Designing a minibinder against a YbgC/FadM family thioesterase

How does a small helical protein hold on to a surface built mostly from strands and loops? The site here, on a YbgC/FadM family acyl-CoA thioesterase from Alphaproteobacteria, mixes nonpolar side chains with charged ones. A binder has to cover the greasy patches without stranding a charge away from water or a partner.

The target sequence: MMNNRNDIPLDGWIDAETCAHIYPLKVQYEDTDAGGVVYHANYLSYAERARSAGFTLMDIDQRQRLSDGKAFVVAGVDIQYHKPARLGDVITVVTKTERMTGAQVILNQQVISADDINLATLIVKVVYATLDGRPIRLDMDVKNKILATMPPQNHDIHN

The starting design, a 64-residue minibinder: SKAFEGLTPESLAIARRLQAILAGTKKPDLPRAFLEYLFDNQEKLTPALHKAMVAVYEEARRSH

Predicted complex (target, then binder):
């Protein structure tokens, strides 16, 4: 077994007031160009890492579902770049549930600097699907876990 | 507080030091101070310590 004590990644936490998932990360050299500016594509990777950490925190077992031939798939991303992140920055990805439908979870993800400046905004459509791409309805286990930990703030839940 | 229950002596010391650091930190600087300290101690994090440090941070935000 690998040493899991200090290799456990930070899964973040749920902000009690906003019900947003907060995922901290530090910009690494490999994320940046020669000038220390984060490559645009790496914001997508930061957002994906935050989503994965959030599912782990919610106890949604993605490995078991994958072994059952089912996965959460990103069907679309709308991203807006506001200001750059730079090498050595400590940033957070703040994830909120915008709405939930029969087979989809729509997420708002913001990349925020340590000075509370919004660096990038993503709207992410996550679809629950079979491995051959057929959408499947979100089961009640997933819905209940999302509602218990990261509910939409204004009741924008659509079944 | 109950957030410190079950911490090893080392983890307790880390959490209490964070509490002292944040008590001396101006409110606008709390996020940076917390995040930098979190990453400075990332090799020592356990789920219990992480939860305690978040609780310390959230209390500092509320109280200041």
């Amino acid at each position: 077994m690998m040493n899991n004590r200090n290799d456990i990644p930070l899964d973040g936490w749920i902000d009690a007031e906003t019900c947003a998932h907060i995922y901290p990360l530090k910009v690494q050299y490999e994320d940046t160009d020669a000038g220390g500016v984060v490559y645009h594509a790496n914001y997508l990777s930061y957002a994906e890492r935050a989503r994965s950490a959030g599912f782990t925190l919610m106890d949604i077992d993605q490995r078991q579902r994958l072994s059952d031939g089912k996965a959460f798939v990103v069907a679309g991303v709308d991203i807006q770049y506001h200001k750059p992140a730079r090498l050595g920055d400590v940033i957070t990805v703040v994830t909120k549930t915008e709405r939930m439908t029969g087979a989809q979870v729509i997420l708002n993800q913001q990349v925020i600097s340590a000075d509370d400046i919004n660096l990038a905004t993503l709207i992410v459509k996550v679809v629950y699907a079979t491995l051959d791409g057929r959408p499947i309805r979100l089961d009640m286990d997933v819905k209940n876990k999302i509602l218990a930990t990261m509910p939409p703030q204004n009741h924008d839940i659509h079944n | 507080s109950k957030a410190f229950e079950g911490l090893t002596p080392e983890s307790l010391a880390i959490a209490r030091r964070l509490q002292a650091i944040l008590a001396g930190t101006k409110k606008p600087d709390l996020p940076r101070a917390f995040l930098e300290y979190l990453f400075d101690n990332q090799e020592k994090l356990t789920p219990a310590l992480h939860k305690a440090m978040v609780a310390v941070y959230e209390e500092a935000r509320r109280s200041h």

The binder approaches mainly with its second and third helices. Its F34, V54 and Y57 gather around the target's W13, while its L35, L38 and F39 cover a patch that includes the target's P24 and V90. Binder L45 and H50 lie against the loop around target L10, and binder R32 and R61 form salt bridges with target D115 and D15, respectively.

Every structure and binding effect we discuss is computed, and none is measured. Mutations are always in the binder, and each mutant is compared with the working design, the best one up to that point.

1. We begin with A20E/R61K, and predicted binding is stronger. Position 20, in the first helix, makes no lasting contact with the target as either residue. In the third helix, lysine keeps the salt bridge that arginine made with target D15. The contacts do not explain the gain, and we cannot assign it to either mutation. Both enter the working design.

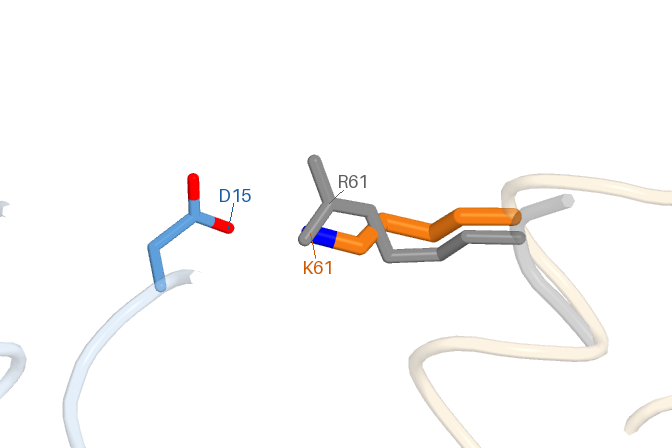
R61K beside target D15, with the old side chain in gray, the new one in orange and target residues in blue. Only one of the repeated predictions is pictured each time, with dashes for its possible hydrogen bonds; a bond that most other predictions lack is treated as absent in the text.

2. With Y57M, predicted affinity decreases sharply. The tyrosine, in the third helix, rests against target W13, and with methionine there the complex can no longer be modelled reliably. A flexible chain may be a poor substitute for a flat ring beside the tryptophan. We keep Y57.

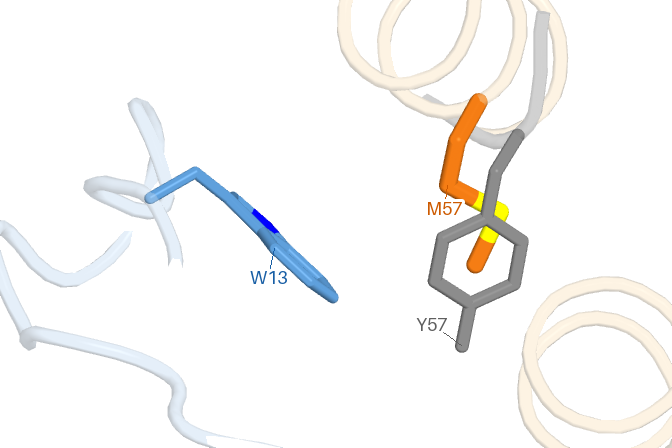
Y57M and target W13.

3. R32M scores far below the working design. This second-helix arginine pairs with target D115 and lies against target A114, to which it also makes a backbone-to-backbone hydrogen bond. The mutant has no dependable placement on the target. Methionine is long but uncharged, so the missing salt bridge is the likely cause.

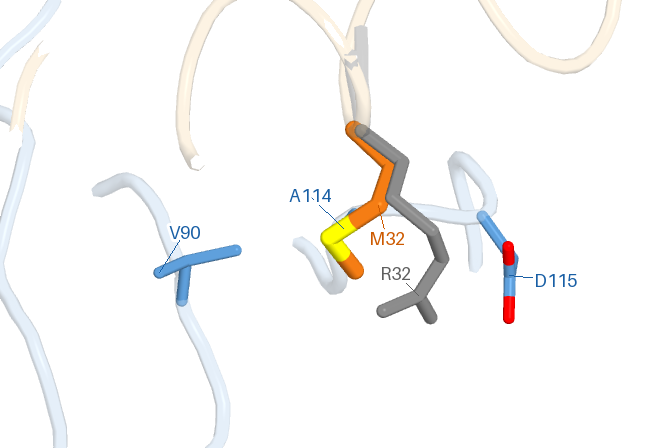
R32M laid onto the earlier design's pose, with target V90, A114 and D115.

4. For Y57N, the modelled interaction gets weaker. The short, polar asparagine loses the tyrosine's contact with target W13, and binder L38 also comes away from target P24. Both replacements so far suggest that the ring is useful, although the contacts do not tell us why asparagine costs less than methionine.

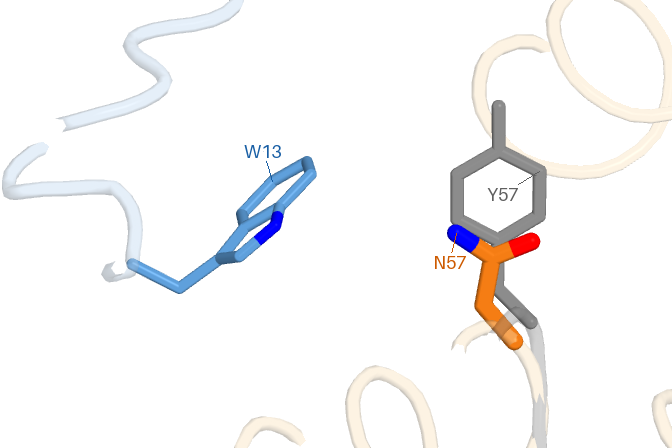
Position 57 in Y57N, next to target W13.

5. The predicted effect of K44N/T46V is strongly negative. Neither original residue, at the end of the second helix and in the following loop, touches the target consistently, yet the mutant's binding mode becomes uncertain. Perhaps the turn between the helices is disturbed, but the contacts offer no explanation.

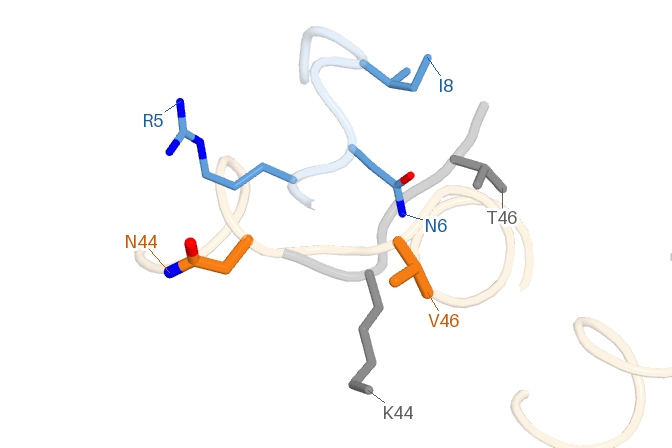
K44N/T46V laid onto the earlier design's pose, with target R5, N6 and I8.

6. Next is F34Y/L35M, for which predicted binding is much weaker. In the working design, these second-helix neighbours reach different parts of the target: F34 meets W13, and L35 meets V90, T92 and A114. The mutant adds a hydroxyl to one and trades branching for flexibility in the other. No trustworthy complex emerges, and this pair alone cannot tell us which change matters.

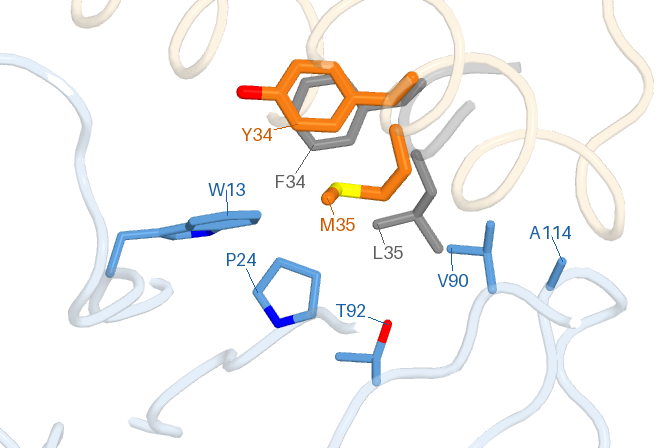
F34Y/L35M among target W13, P24, V90, T92 and A114.

7. F34Y by itself also scores far below the working design. Where phenylalanine sat against target W13, tyrosine leaves the docking unresolved. Its extra hydroxyl may lack room or a hydrogen-bonding partner. This mutation is enough to account for the previous result, so the effect of L35M remains unknown.

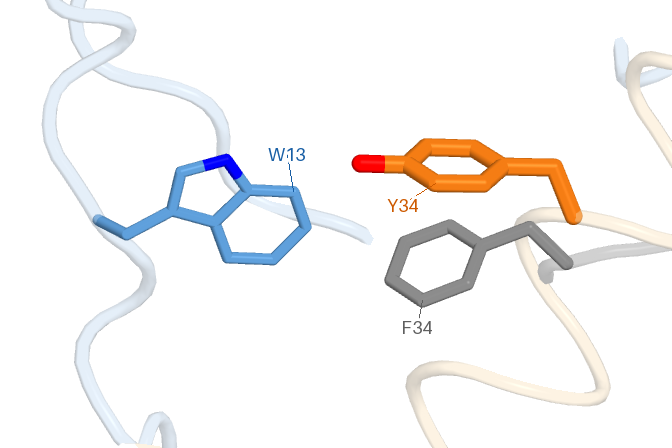
F34Y alongside target W13.

8. When we make F39W, predicted affinity falls steeply. From the second helix, F39 spans target P24, L25, K26 and V90. Tryptophan is aromatic too, but the mutant finds no convincing position on the target. The phenyl ring plausibly fits a space that the larger indole cannot.

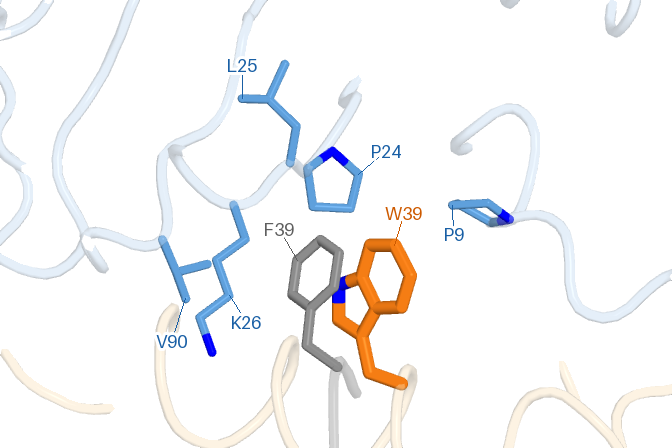
F39W with target P9, P24, L25, K26 and V90.

9. With P31Y/L45T, the modelled interaction gets much weaker. Proline 31, in the second helix, only grazes target A114, whereas tyrosine lies against A114 and T92 and hydrogen-bonds to T92. In the binder's loop, however, leucine's contact with target L10 gives way to threonine's faint touch on P9. Binder R32 also loses its backbone hydrogen bond to target A114, and binder L38 leaves target P24. New contacts at one position evidently do not ensure an overall gain, though we cannot separate the two mutations.

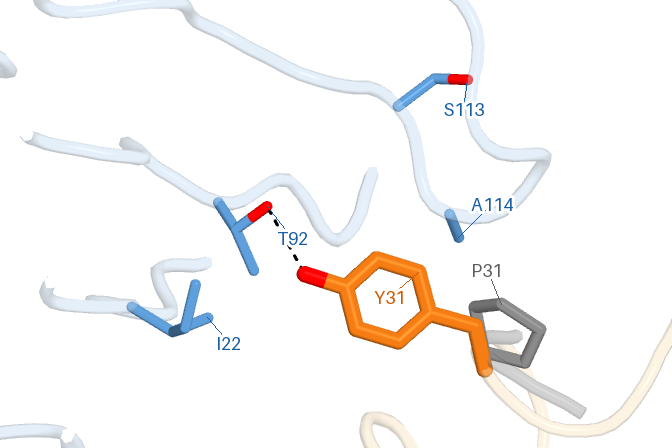
P31Y near target I22, T92, S113 and A114.

10. L45F/K61M has a large negative predicted effect. It puts a bulky ring where leucine met target L10 and removes the charge that paired with target D15. The resulting complex is too uncertain to read contacts from. Crowding, the lost salt bridge or both could be responsible.

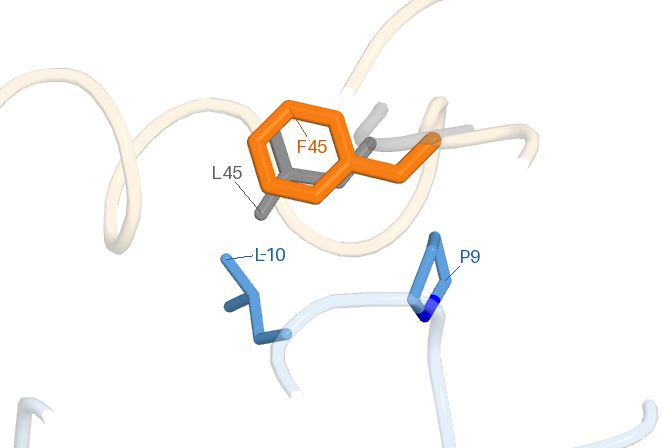
L45F beside target P9 and L10.

11. For F34N, predicted binding is far weaker. Asparagine removes the nonpolar ring that faced target W13, and the binder has no well-defined placement. Since a smaller polar residue and a slightly larger one both fare badly, this position seems to need phenylalanine's size and nonpolar character.

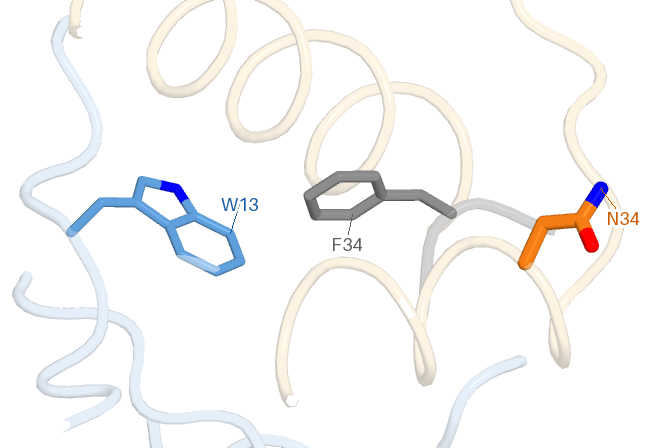
F34N laid onto the earlier design's pose, with target W13.

12. F39Y/Y57F scores far below the working design. A hydroxyl is added to the ring covering target P24, L25, K26 and V90, and another is removed from the ring beside target W13. Conservative as these changes look, the modelled arrangement becomes unreliable. A tight fit at 39 would agree with F39W, but Y57F could also contribute.

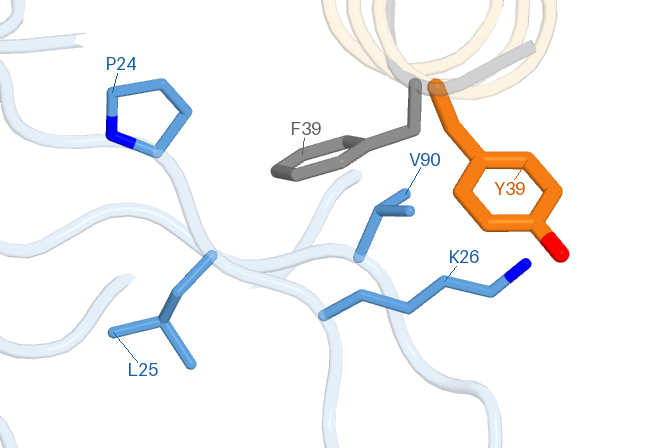
F39Y laid onto the earlier design's pose, with target P24, L25, K26 and V90.

13. With P31K, predicted affinity increases. In place of proline's glancing contact with target A114, lysine lies along target T92 and A114, hydrogen-bonds to T92 and the backbone of S113, and forms a salt bridge with D116. Binder R32 gives up its backbone hydrogen bond to A114, and binder L35 its contact there. The trade appears worthwhile, probably because a long side chain with a positive tip suits this acidic loop. K31 joins the working design.

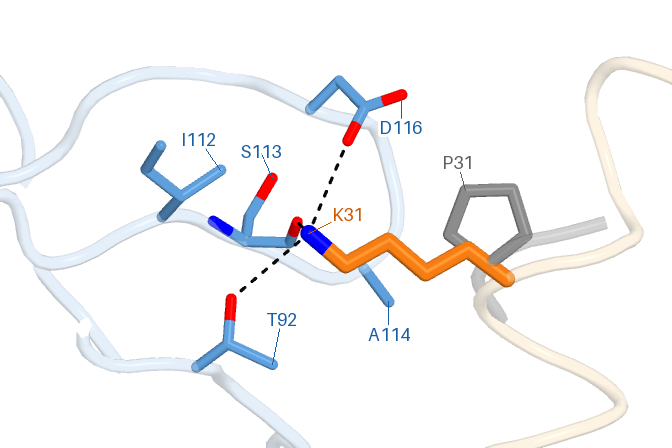
P31K with target T92, I112, S113, A114 and D116.

14. L45R leaves predicted binding essentially unchanged. In the current working design, this loop leucine touches target P9, and arginine touches target L10 instead. Arginine's hydrocarbon stem may stand in for leucine while its charge stays in water. With nothing gained, we retain L45.

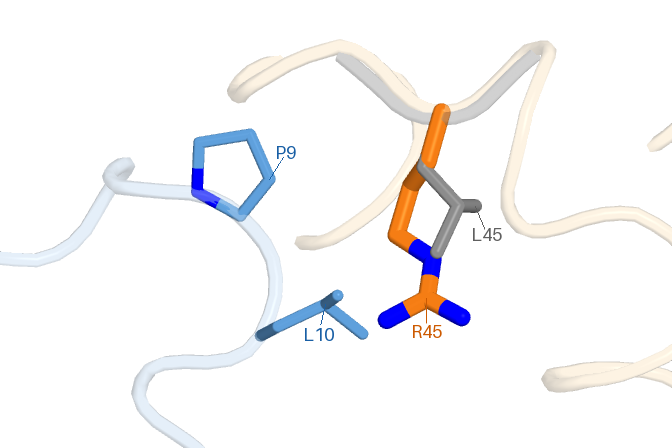
L45R next to target P9 and L10.

15. The predicted effect of E36R is negative. Both side chains reach target V90 from the second helix, and arginine adds a hydrogen bond to the backbone of target G88. The contacts alone therefore do not explain the decline. One possibility is that the reversed charge sits unfavorably near target K26. E36 stays.

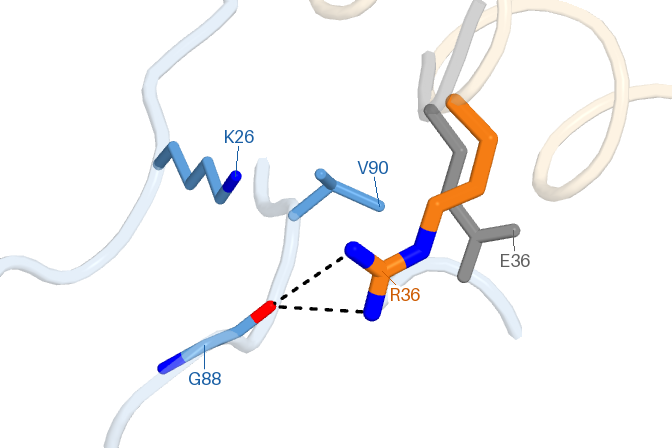
E36R with target K26, G88 and V90.

16. H50E scores about level with the working design. The histidine, in the third helix, lies against target L10 and G12. Glutamate keeps only L10, and binder L45 loses touch with target P9. These contacts seem to contribute little as they stand, and the mutation is not adopted.

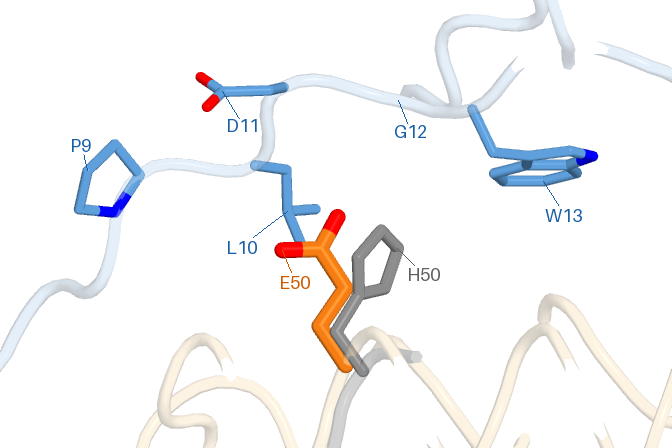
H50E beside target P9, L10, D11, G12 and W13.

17. For L35V/Y57L, predicted affinity decreases. Valine keeps target V90 but exchanges T92 for P24. Leucine settles against target W13, which Y57 now only brushes in the working design. Elsewhere, binder K31 loses target A114 and its hydrogen bond to the S113 backbone, and binder L38 loses target P24. The second helix may have shifted, but neither mutation can be singled out.

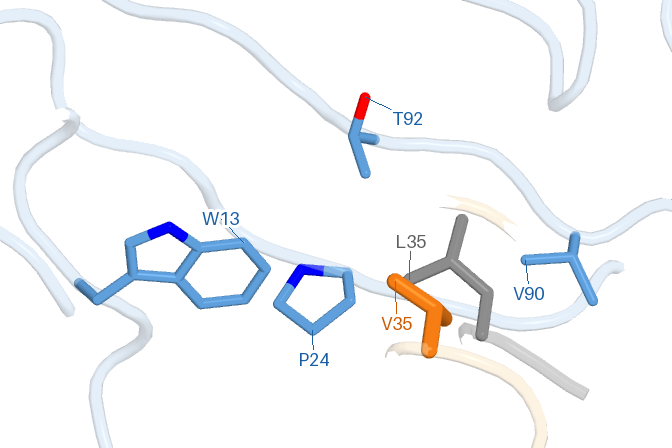
L35V among target W13, P24, V90 and T92.

18. With H50F, the modelled interaction gets stronger. Phenylalanine keeps histidine's contacts with target L10 and G12 and extends to P9 and W13, while binder L45 lets go of P9. A larger, nonpolar ring probably covers this patch more fully than either histidine or glutamate. We carry F50 forward.

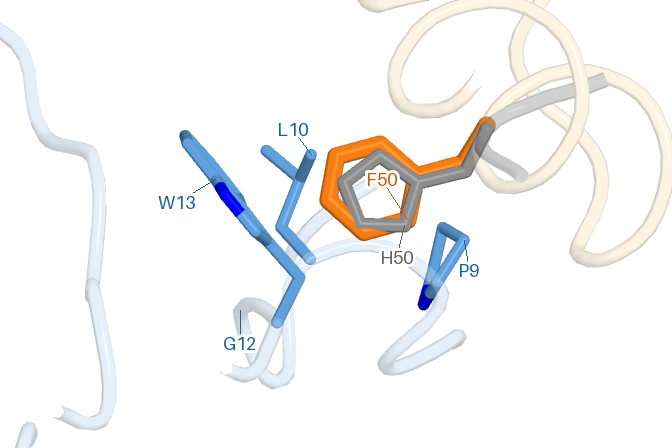
H50F against target P9, L10, G12 and W13.

The best design overall is thus A20E/P31K/H50F/R61K. It scores far above the starting design, and its interface is predicted with confidence.

Its sequence: SKAFEGLTPESLAIARRLQEILAGTKKPDLKRAFLEYLFDNQEKLTPALFKAMVAVYEEAKRSH

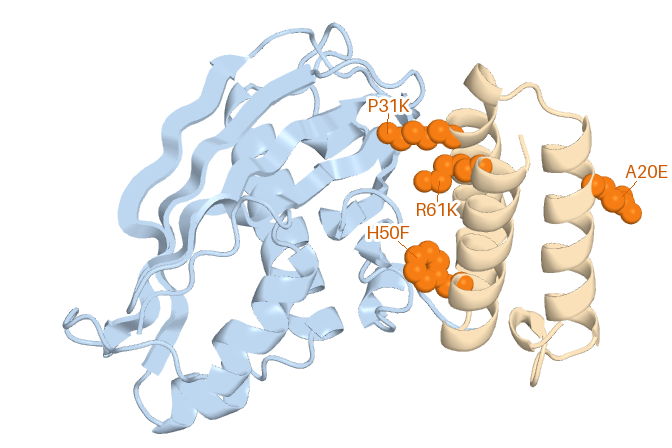
The whole final complex, with the target in pale blue, the binder in pale orange and the side chains that differ from the start as orange spheres.

So what does this target want from a binder? The predictions favor a close, largely aromatic cover for target W13, supplied by binder F34, F50, V54 and Y57, with F50 also reaching the neighbouring loop. Binder E58 adds a hydrogen bond to W13, although it lies near the like charge of target D15. On the patch around target P24 and V90, they favor keeping the nonpolar L35, L38 and F39.

Around these patches, the predictions favor long, positive side chains facing the target's aspartates: K31 for D116, R32 for D115 and K61 for D15. Positive charge is not helpful everywhere, since arginine makes no appreciable difference at binder position 45 and weakens predicted binding at 36.

The changes to avoid, on these predictions, are a polar group at 34, a bulkier ring at 39, methionine or asparagine at 57, and loss of the charge at 32. Even the binder's turn around K44 and T46, neither of which steadily touches the target, calls for caution.